Student: The target is Tail protein: MEINIVAVEGLSGLLDDLDHIPETQRQAAVAAINKTADRTRTQASRLMRNQVDFKASYLDERLKVTKYARGRDLTAVIRGRDRPTSLARFITHVSKGKGVAVAVKPGVARFIKRSFIFKGGTNQQNRLLAVRTDGGKPAGAYKPIRLTDKLWLIYGPSIDQVFRVVRDDVAPAAAEYLETEFNRIMDAEVFK

The starting binder is: DVRELIKKFFKRLKRGDLDKKDRKRFIKQLRRYAKKAGEEGDDELEEQLEALIDMLEEFFEDE

The two are predicted to dock like this:
Amino acid sequence: MEINIVAVEGLSGLLDDLDHIPETQRQAAVAAINKTADRTRTQASRLMRNQVDFKASYLDERLKVTKYARGRDLTAVIRGRDRPTSLARFITHVSKGKGVAVAVKPGVARFIKRSFIFKGGTNQQNRLLAVRTDGGKPAGAYKPIRLTDKLWLIYGPSIDQVFRVVRDDVAPAAAEYLETEFNRIMDAEVFK
Amino acid sequence: DVRELIKKFFKRLKRGDLDKKDRKRFIKQLRRYAKKAGEEGDDELEEQLEALIDMLEEFFEDE
């Protein structure tokens, strides 16, 4: 998700001539964009945890402002990790020999028949969840990884995929905050 | 065949028959196969192997 002046009505004129922006306006834009990026990341994290039962610490490491505005580059970027999330992060119950229950959506558990946890890992949060089939892909699994025709790894949505779900929900608030913060900074510089 | 390599590795993993060097070697081999899959235009295999590498790296990560 990009945070820039283009997303804000009344501020789009600043992008028409980036090389000739007055220094006070450029500094205000940089400050406003970067504050908006940090705030928007935090708001997105909260909304994402309503969709998928991620821990906040897991999101803090994997949903970041990867680029801040600086100099004449008036764009910040929020990115989520686009790699799969282990379903073991969402385990609620293990029924040995029968399967594993997971709750990807908060409070919504489902039992995955013939699933099990591989041993040998060092991190209880990142354990591998597999499922046995009678051949072919497990039904209802998101992009399962084939180990054999009858043995598949299963995993949850990436943080990037969940971020894309909430992106349109946070975008209006981000644009409003950016405009307000830019004008607040400009007022402080003009009316000192 | 990368599928036979994967099958053998997970059999050993289930038995607890892997040390730290074995795990690192397997991940290196998967990276080579993923690169080869990408060069040959097999985007689906490349994506699967990269996802497997990512999950294994986290699976073996120290707490």

Tutor: Every structure and binding effect we discuss is a computational prediction, not a measurement.

Student: On the binder, Glu47 and Glu58 form salt bridges, to the target's Lys143 and to its Arg62 and Arg81 respectively, while Glu61 grazes Asn123 and Asn126. Does swapping glutamate 47 to serine and glutamates 58 and 61 to lysine destabilize the association?

Tutor: Yes, predicted stability falls sharply, and no reliable pose emerges. Lysine facing arginines probably repels, though the swaps aren't separated. The starting design remains our reference, the best so far.

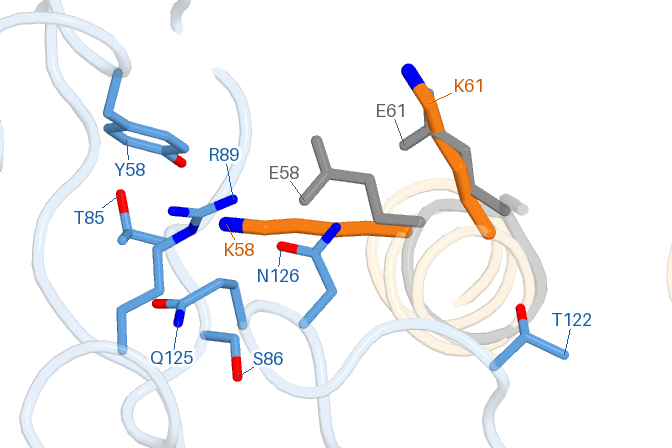
Glutamates 58 and 61 to lysine, overlaid on the reference pose near target Thr122 and Asn126, with old side chains gray, new ones orange and target residues blue. Only one of the repeated predictions is pictured each time, with dashes for its possible hydrogen bonds; only those that persist from model to model count as bonds in the text.

Student: Binder Met55 rests against target Pro84, Ser86, Leu128 and Tyr155. How would methionine 55 to phenylalanine change the interaction?

Tutor: It is predicted to weaken it. The ring trades Ser86 for Ile145 and Leu153, and binder Asp54 stops packing against Arg83. These contacts don't clearly explain the loss.

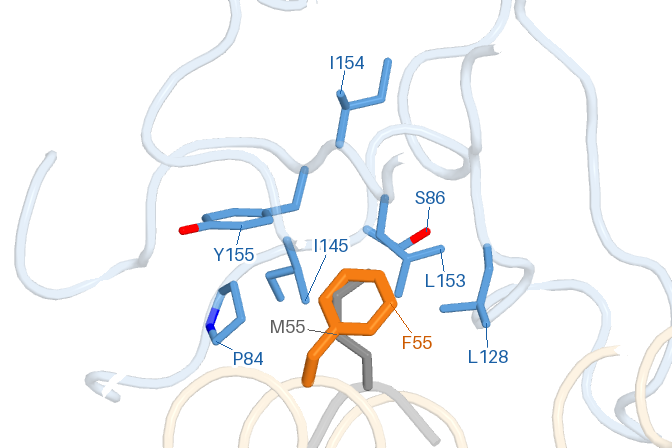
Methionine 55 to phenylalanine, with target Pro84, Leu128 and Tyr155.

Student: Binder Phe10 lies against target Phe118 and Leu147. What does phenylalanine 10 to tryptophan do to affinity?

Tutor: Predicted affinity decreases, and the binder's placement becomes uncertain. The larger ring may not fit this hydrophobic patch.

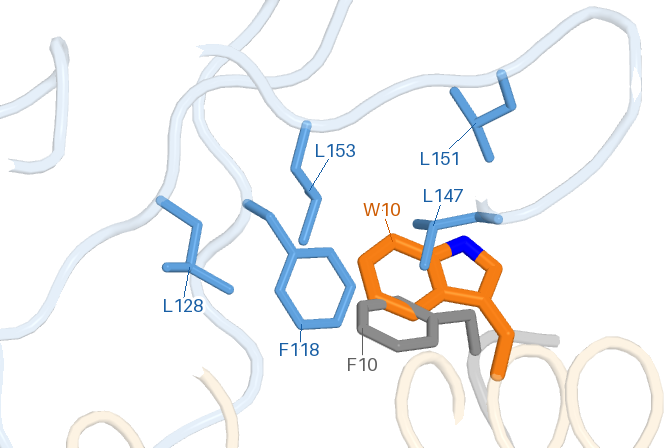
Phenylalanine 10 to tryptophan, with target Phe118 and Leu147.

Student: Binder Phe59 covers target Gly120, Gly121, Arg127 and Leu128, and hydrogen-bonds to Thr122, backbone to backbone. Is phenylalanine 59 to glutamate a gain-of-binding swap?

Tutor: No, it is predicted to lose heavily, with no dependable pose. Glycines leave room for a flat ring, and a carboxylate is probably costly to bury there.

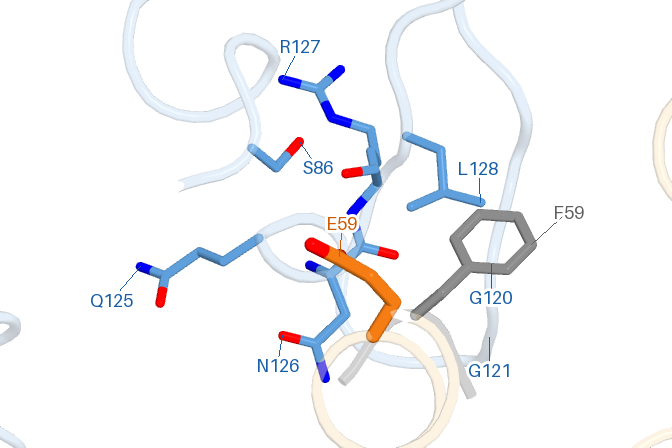
Phenylalanine 59 to glutamate, with target Gly120, Gly121 and Leu128.

Student: Beside that ring, binder Phe60 brushes target Gly120 and Thr122, and Glu63 touches Thr122 and Asn123. Would phenylalanine 59 to valine, phenylalanine 60 to methionine and glutamate 63 to serine make a stronger or weaker candidate?

Tutor: Weaker, by prediction. Val59 keeps only Gly120, Met60 has no lasting contact, and Ser63 hardly reaches Asn123. Losing the ring at 59 is a plausible cause, though not an isolated one.

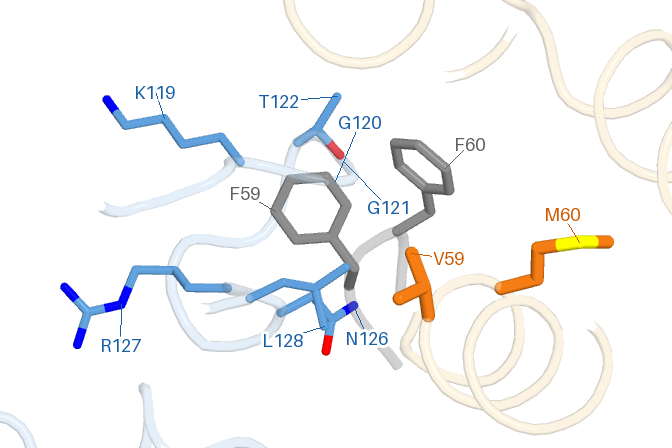
Phenylalanine 59 to valine and phenylalanine 60 to methionine, with target Gly120, Thr122 and Leu128.

Student: Binder Ile6 meets target Leu147. Does isoleucine 6 to threonine make the association less stable?

Tutor: Yes, in the model. Threonine still touches Leu147, but binder Arg3 loses its hydrogen bond to the Arg146 backbone. A smaller, polar residue probably covers the leucine less well.

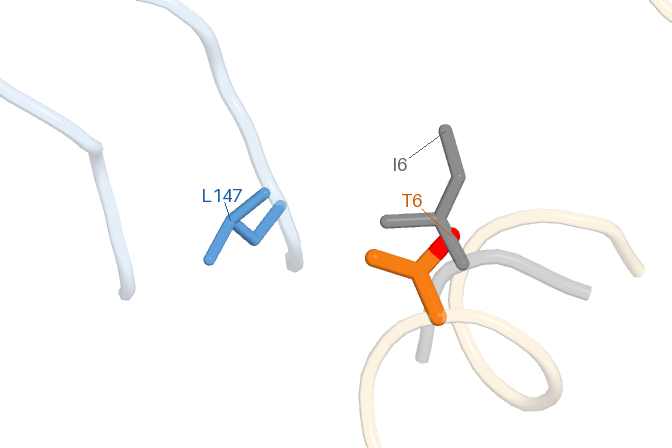
Isoleucine 6 to threonine, with target Leu147.

Student: Binder Gln48 skims target Pro144, Ile145 and Arg146, Ala51 touches Ile145, and Glu63 meets Thr122 and Asn123. How would glutamine 48 to glutamate, alanine 51 to isoleucine and glutamate 63 to glutamine change the interaction?

Tutor: They are predicted to strengthen it, and this mutant becomes the reference. Glu48 packs against Ile145 and hydrogen-bonds to the Arg146 backbone, Ile51 spans Ile145 and Tyr155, and Gln63 lets go. Fuller packing may help, but no single swap can take the credit.

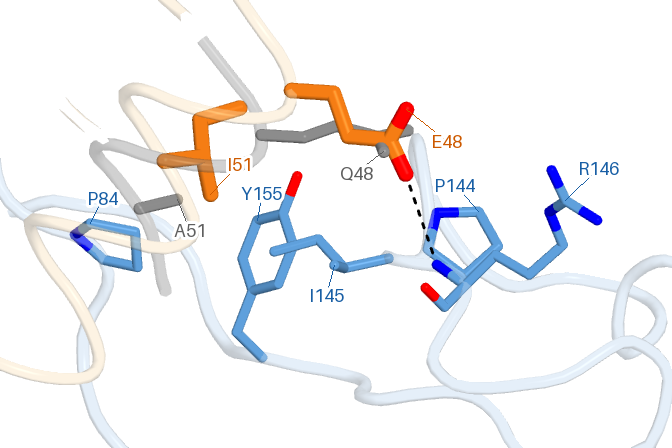
Alanine 51 to isoleucine and glutamine 48 to glutamate, with target Ile145, Arg146 and Tyr155.

Student: Binder Glu58 now pairs with target Arg62, Arg81 and Arg83. What is the effect of glutamate 58 to alanine on affinity?

Tutor: Predicted affinity drops steeply, and the pose is no longer trustworthy. That arginine cluster seems to need an acidic partner.

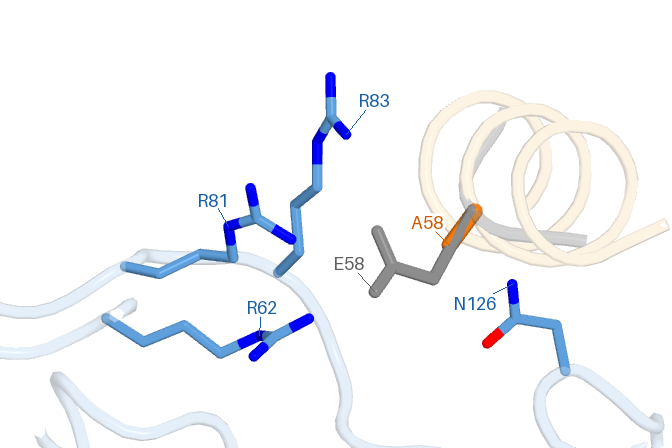
Glutamate 58 to alanine, overlaid on the reference pose with target Arg62, Arg81 and Arg83.

Student: In this reference, binder Met55 contacts target Pro84, Leu153 and Tyr155. Does methionine 55 to phenylalanine gain binding here?

Tutor: Yes, it gains predicted binding and joins the reference. The ring keeps those partners and adds Thr85, Ser86 and Leu128, while binder Ile51 reaches Pro84. The same swap hurt earlier, so its value depends on context, perhaps on Ile51 one helical turn away.

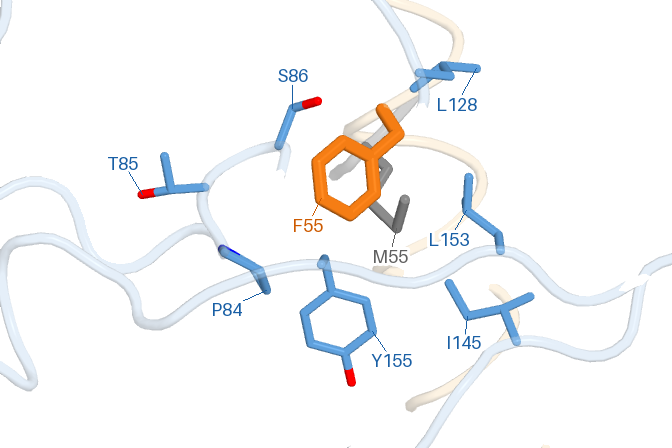
Methionine 55 to phenylalanine, with target Pro84, Thr85, Ser86 and Leu128.

Student: Binder Leu5 has no regular partner, Leu13 touches target Phe118 and Gly120, and Lys14 sits near Arg132. Is the mutant with leucine 5 to phenylalanine, leucine 13 to tyrosine and lysine 14 to methionine stronger or weaker?

Tutor: Much weaker, the prediction suggests. Phe5 stays unengaged, and Tyr13 and Met14 both touch Phe118, but binder Phe59 loses Gly121 and its backbone bond to Thr122. The bulkier tyrosine might disturb that loop, though any of the swaps could contribute.

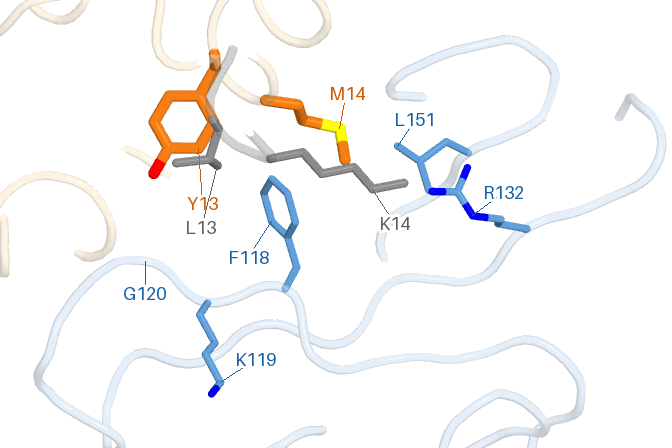
Leucine 13 to tyrosine and lysine 14 to methionine, with target Phe118, Gly120 and Arg132.

Student: Binder Phe10 still lies on target Phe118 and Leu147. Does phenylalanine 10 to asparagine destabilize the association?

Tutor: Yes, severely in the prediction, which finds no convincing pose. A small amide probably leaves that hydrophobic patch poorly covered.

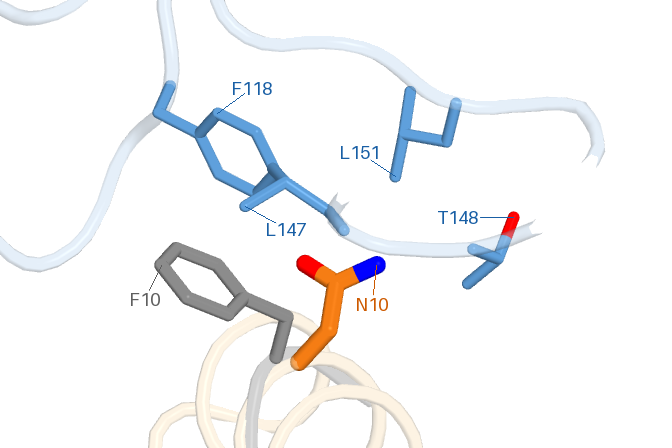
Phenylalanine 10 to asparagine, overlaid on the reference pose with target Phe118 and Leu147.

Student: Besides Phe10 on that patch, binder Arg23 grazes target Gly120 and Thr122, and Glu48 holds Ile145 and Arg146. How would phenylalanine 10 to methionine, arginine 23 to serine and glutamate 48 to phenylalanine change the interaction?

Tutor: They are expected to weaken it greatly, leaving the pose unresolved. That fits a preference for phenylalanine at 10, but the other swaps may share the blame.

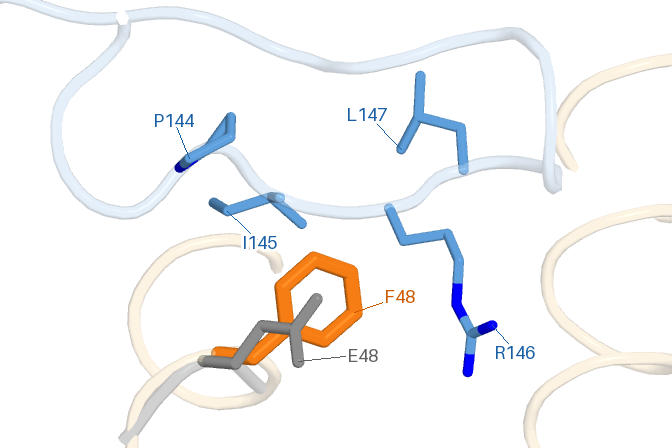
Glutamate 48 to phenylalanine, overlaid on the reference pose with target Ile145 and Arg146.

Student: Binder Lys14 is close to target Arg132, another positive charge. How does lysine 14 to leucine affect affinity?

Tutor: Computed affinity increases, making this the reference. Leu14 packs against Phe116 and Phe118. Replacing repulsion with hydrophobic contact apparently outweighs losses elsewhere, including Glu47's salt bridge and Glu48's hydrogen bond.

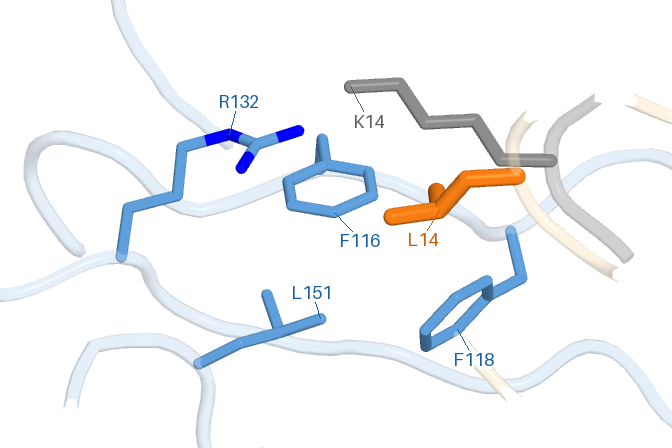
Lysine 14 to leucine, with target Phe116, Phe118 and Arg132.

Student: Binder Glu48 touches target Ile145, Phe55 nestles among Pro84, Leu128 and Tyr155, and Phe60 has a backbone hydrogen bond to Thr122. Do glutamate 48 to tryptophan, phenylalanine 55 to tyrosine and phenylalanine 60 to serine together gain binding?

Tutor: No, the predicted loss is large, with no credible pose. Crowding at 48 or a buried hydroxyl at 55 could be responsible.

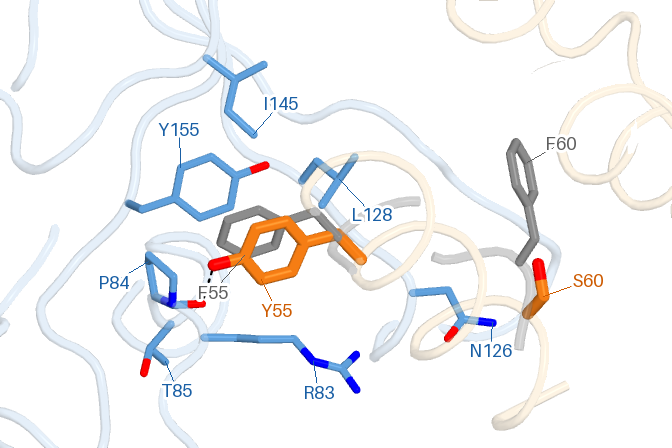
Phenylalanine 55 to tyrosine and phenylalanine 60 to serine, with target Pro84, Leu128 and Tyr155.

Student: Binder Leu52 only skims target Ile145, Leu147 and Leu153, while Glu48 and Phe60 keep those same contacts. Would glutamate 48 to leucine, leucine 52 to tyrosine and phenylalanine 60 to valine give a stronger or weaker candidate?

Tutor: Far weaker, it seems, and the model cannot place it reliably. Tyrosine may be too large at 52, but the cause is unresolved.

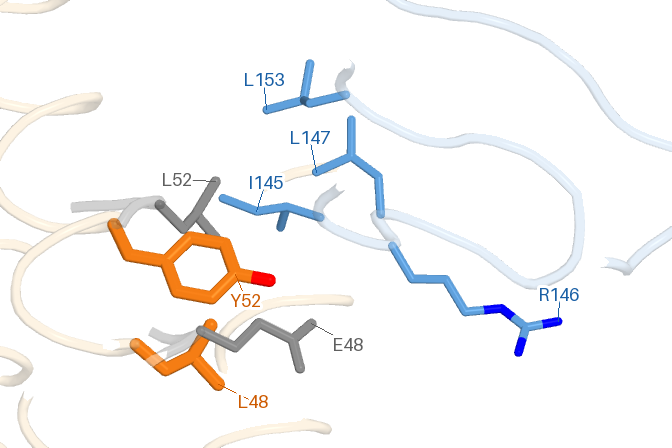
Leucine 52 to tyrosine and glutamate 48 to leucine, with target Ile145, Leu147 and Leu153.

Student: Binder Arg3 hydrogen-bonds to the backbone of target Arg146, despite their like charges. Does arginine 3 to isoleucine make the association less stable?

Tutor: Yes, predicted stability falls a long way, and the pose becomes doubtful. Isoleucine's side chain cannot make that bond, which may matter more than the repulsion.

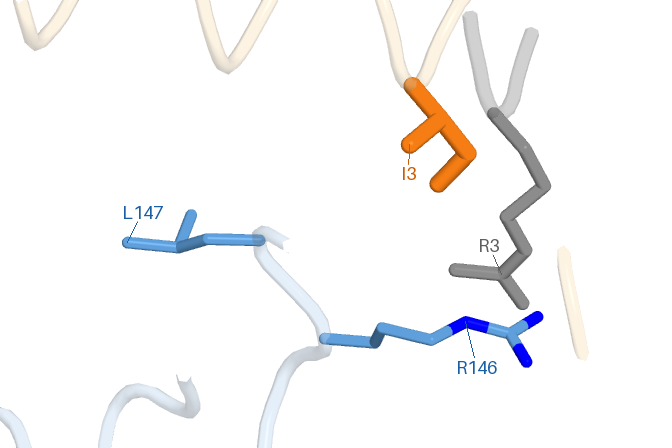
Arginine 3 to isoleucine, with target Arg146 and Leu147.

Student: Binder Lys7 leans on target Thr148, Phe59 covers Phe118, the glycine loop and Leu128, and Gln63 brushes Thr122. How would lysine 7 to tyrosine, phenylalanine 59 to asparagine and glutamine 63 to leucine change the interaction?

Tutor: They would greatly weaken predicted binding, with no clear pose. The swaps aren't separated, but every mutant lacking the ring at 59 fares worse.

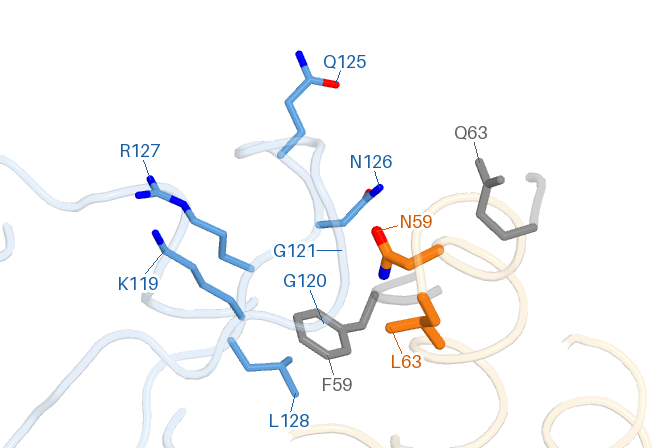
Phenylalanine 59 to asparagine and glutamine 63 to leucine, with target Gly120, Gly121 and Leu128.

Student: Which design is best overall?

Tutor: The one carrying Leu14, Glu48, Ile51, Phe55 and Gln63. It is predicted to bind far better than the start, with a confidently modelled interface: DVRELIKKFFKRLLRGDLDKKDRKRFIKQLRRYAKKAGEEGDDELEEELEILIDFLEEFFEDQ

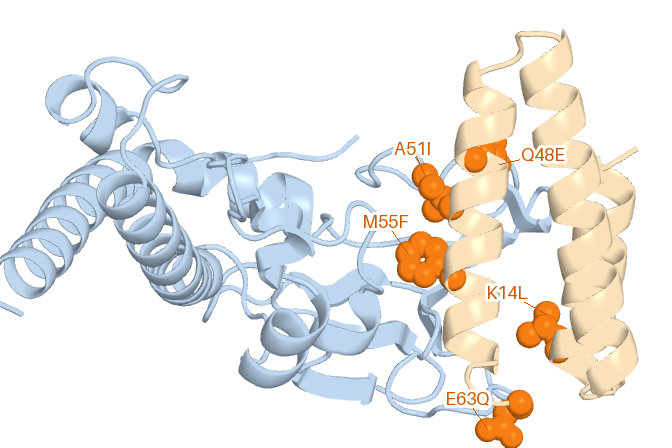
The final complex, with the target pale blue, the binder pale orange and changed side chains as orange spheres.

Student: What does this target want from a binder?

Tutor: The predictions favor hydrophobic packing from two helices, with polar anchors. In the binder's first helix, that means Ile6 and Phe10 against target Leu147, Phe10 and Leu14 against Phe118, and Arg3 bonded to the Arg146 backbone. In the third, it means Phe59 over the glycine loop, Glu58 facing the arginines, and Phe55 against Pro84, Leu128 and Tyr155, though that ring helps only after Glu48, Ile51 and Gln63 arrive together.

They disfavor polar residues at 6, 10 and 59, tryptophan at 10, lysine at 14 beside Arg132, and removing Arg3 or the acid at 58. Large hydrophobic residues at 48 also look risky, though they appear only alongside other swaps.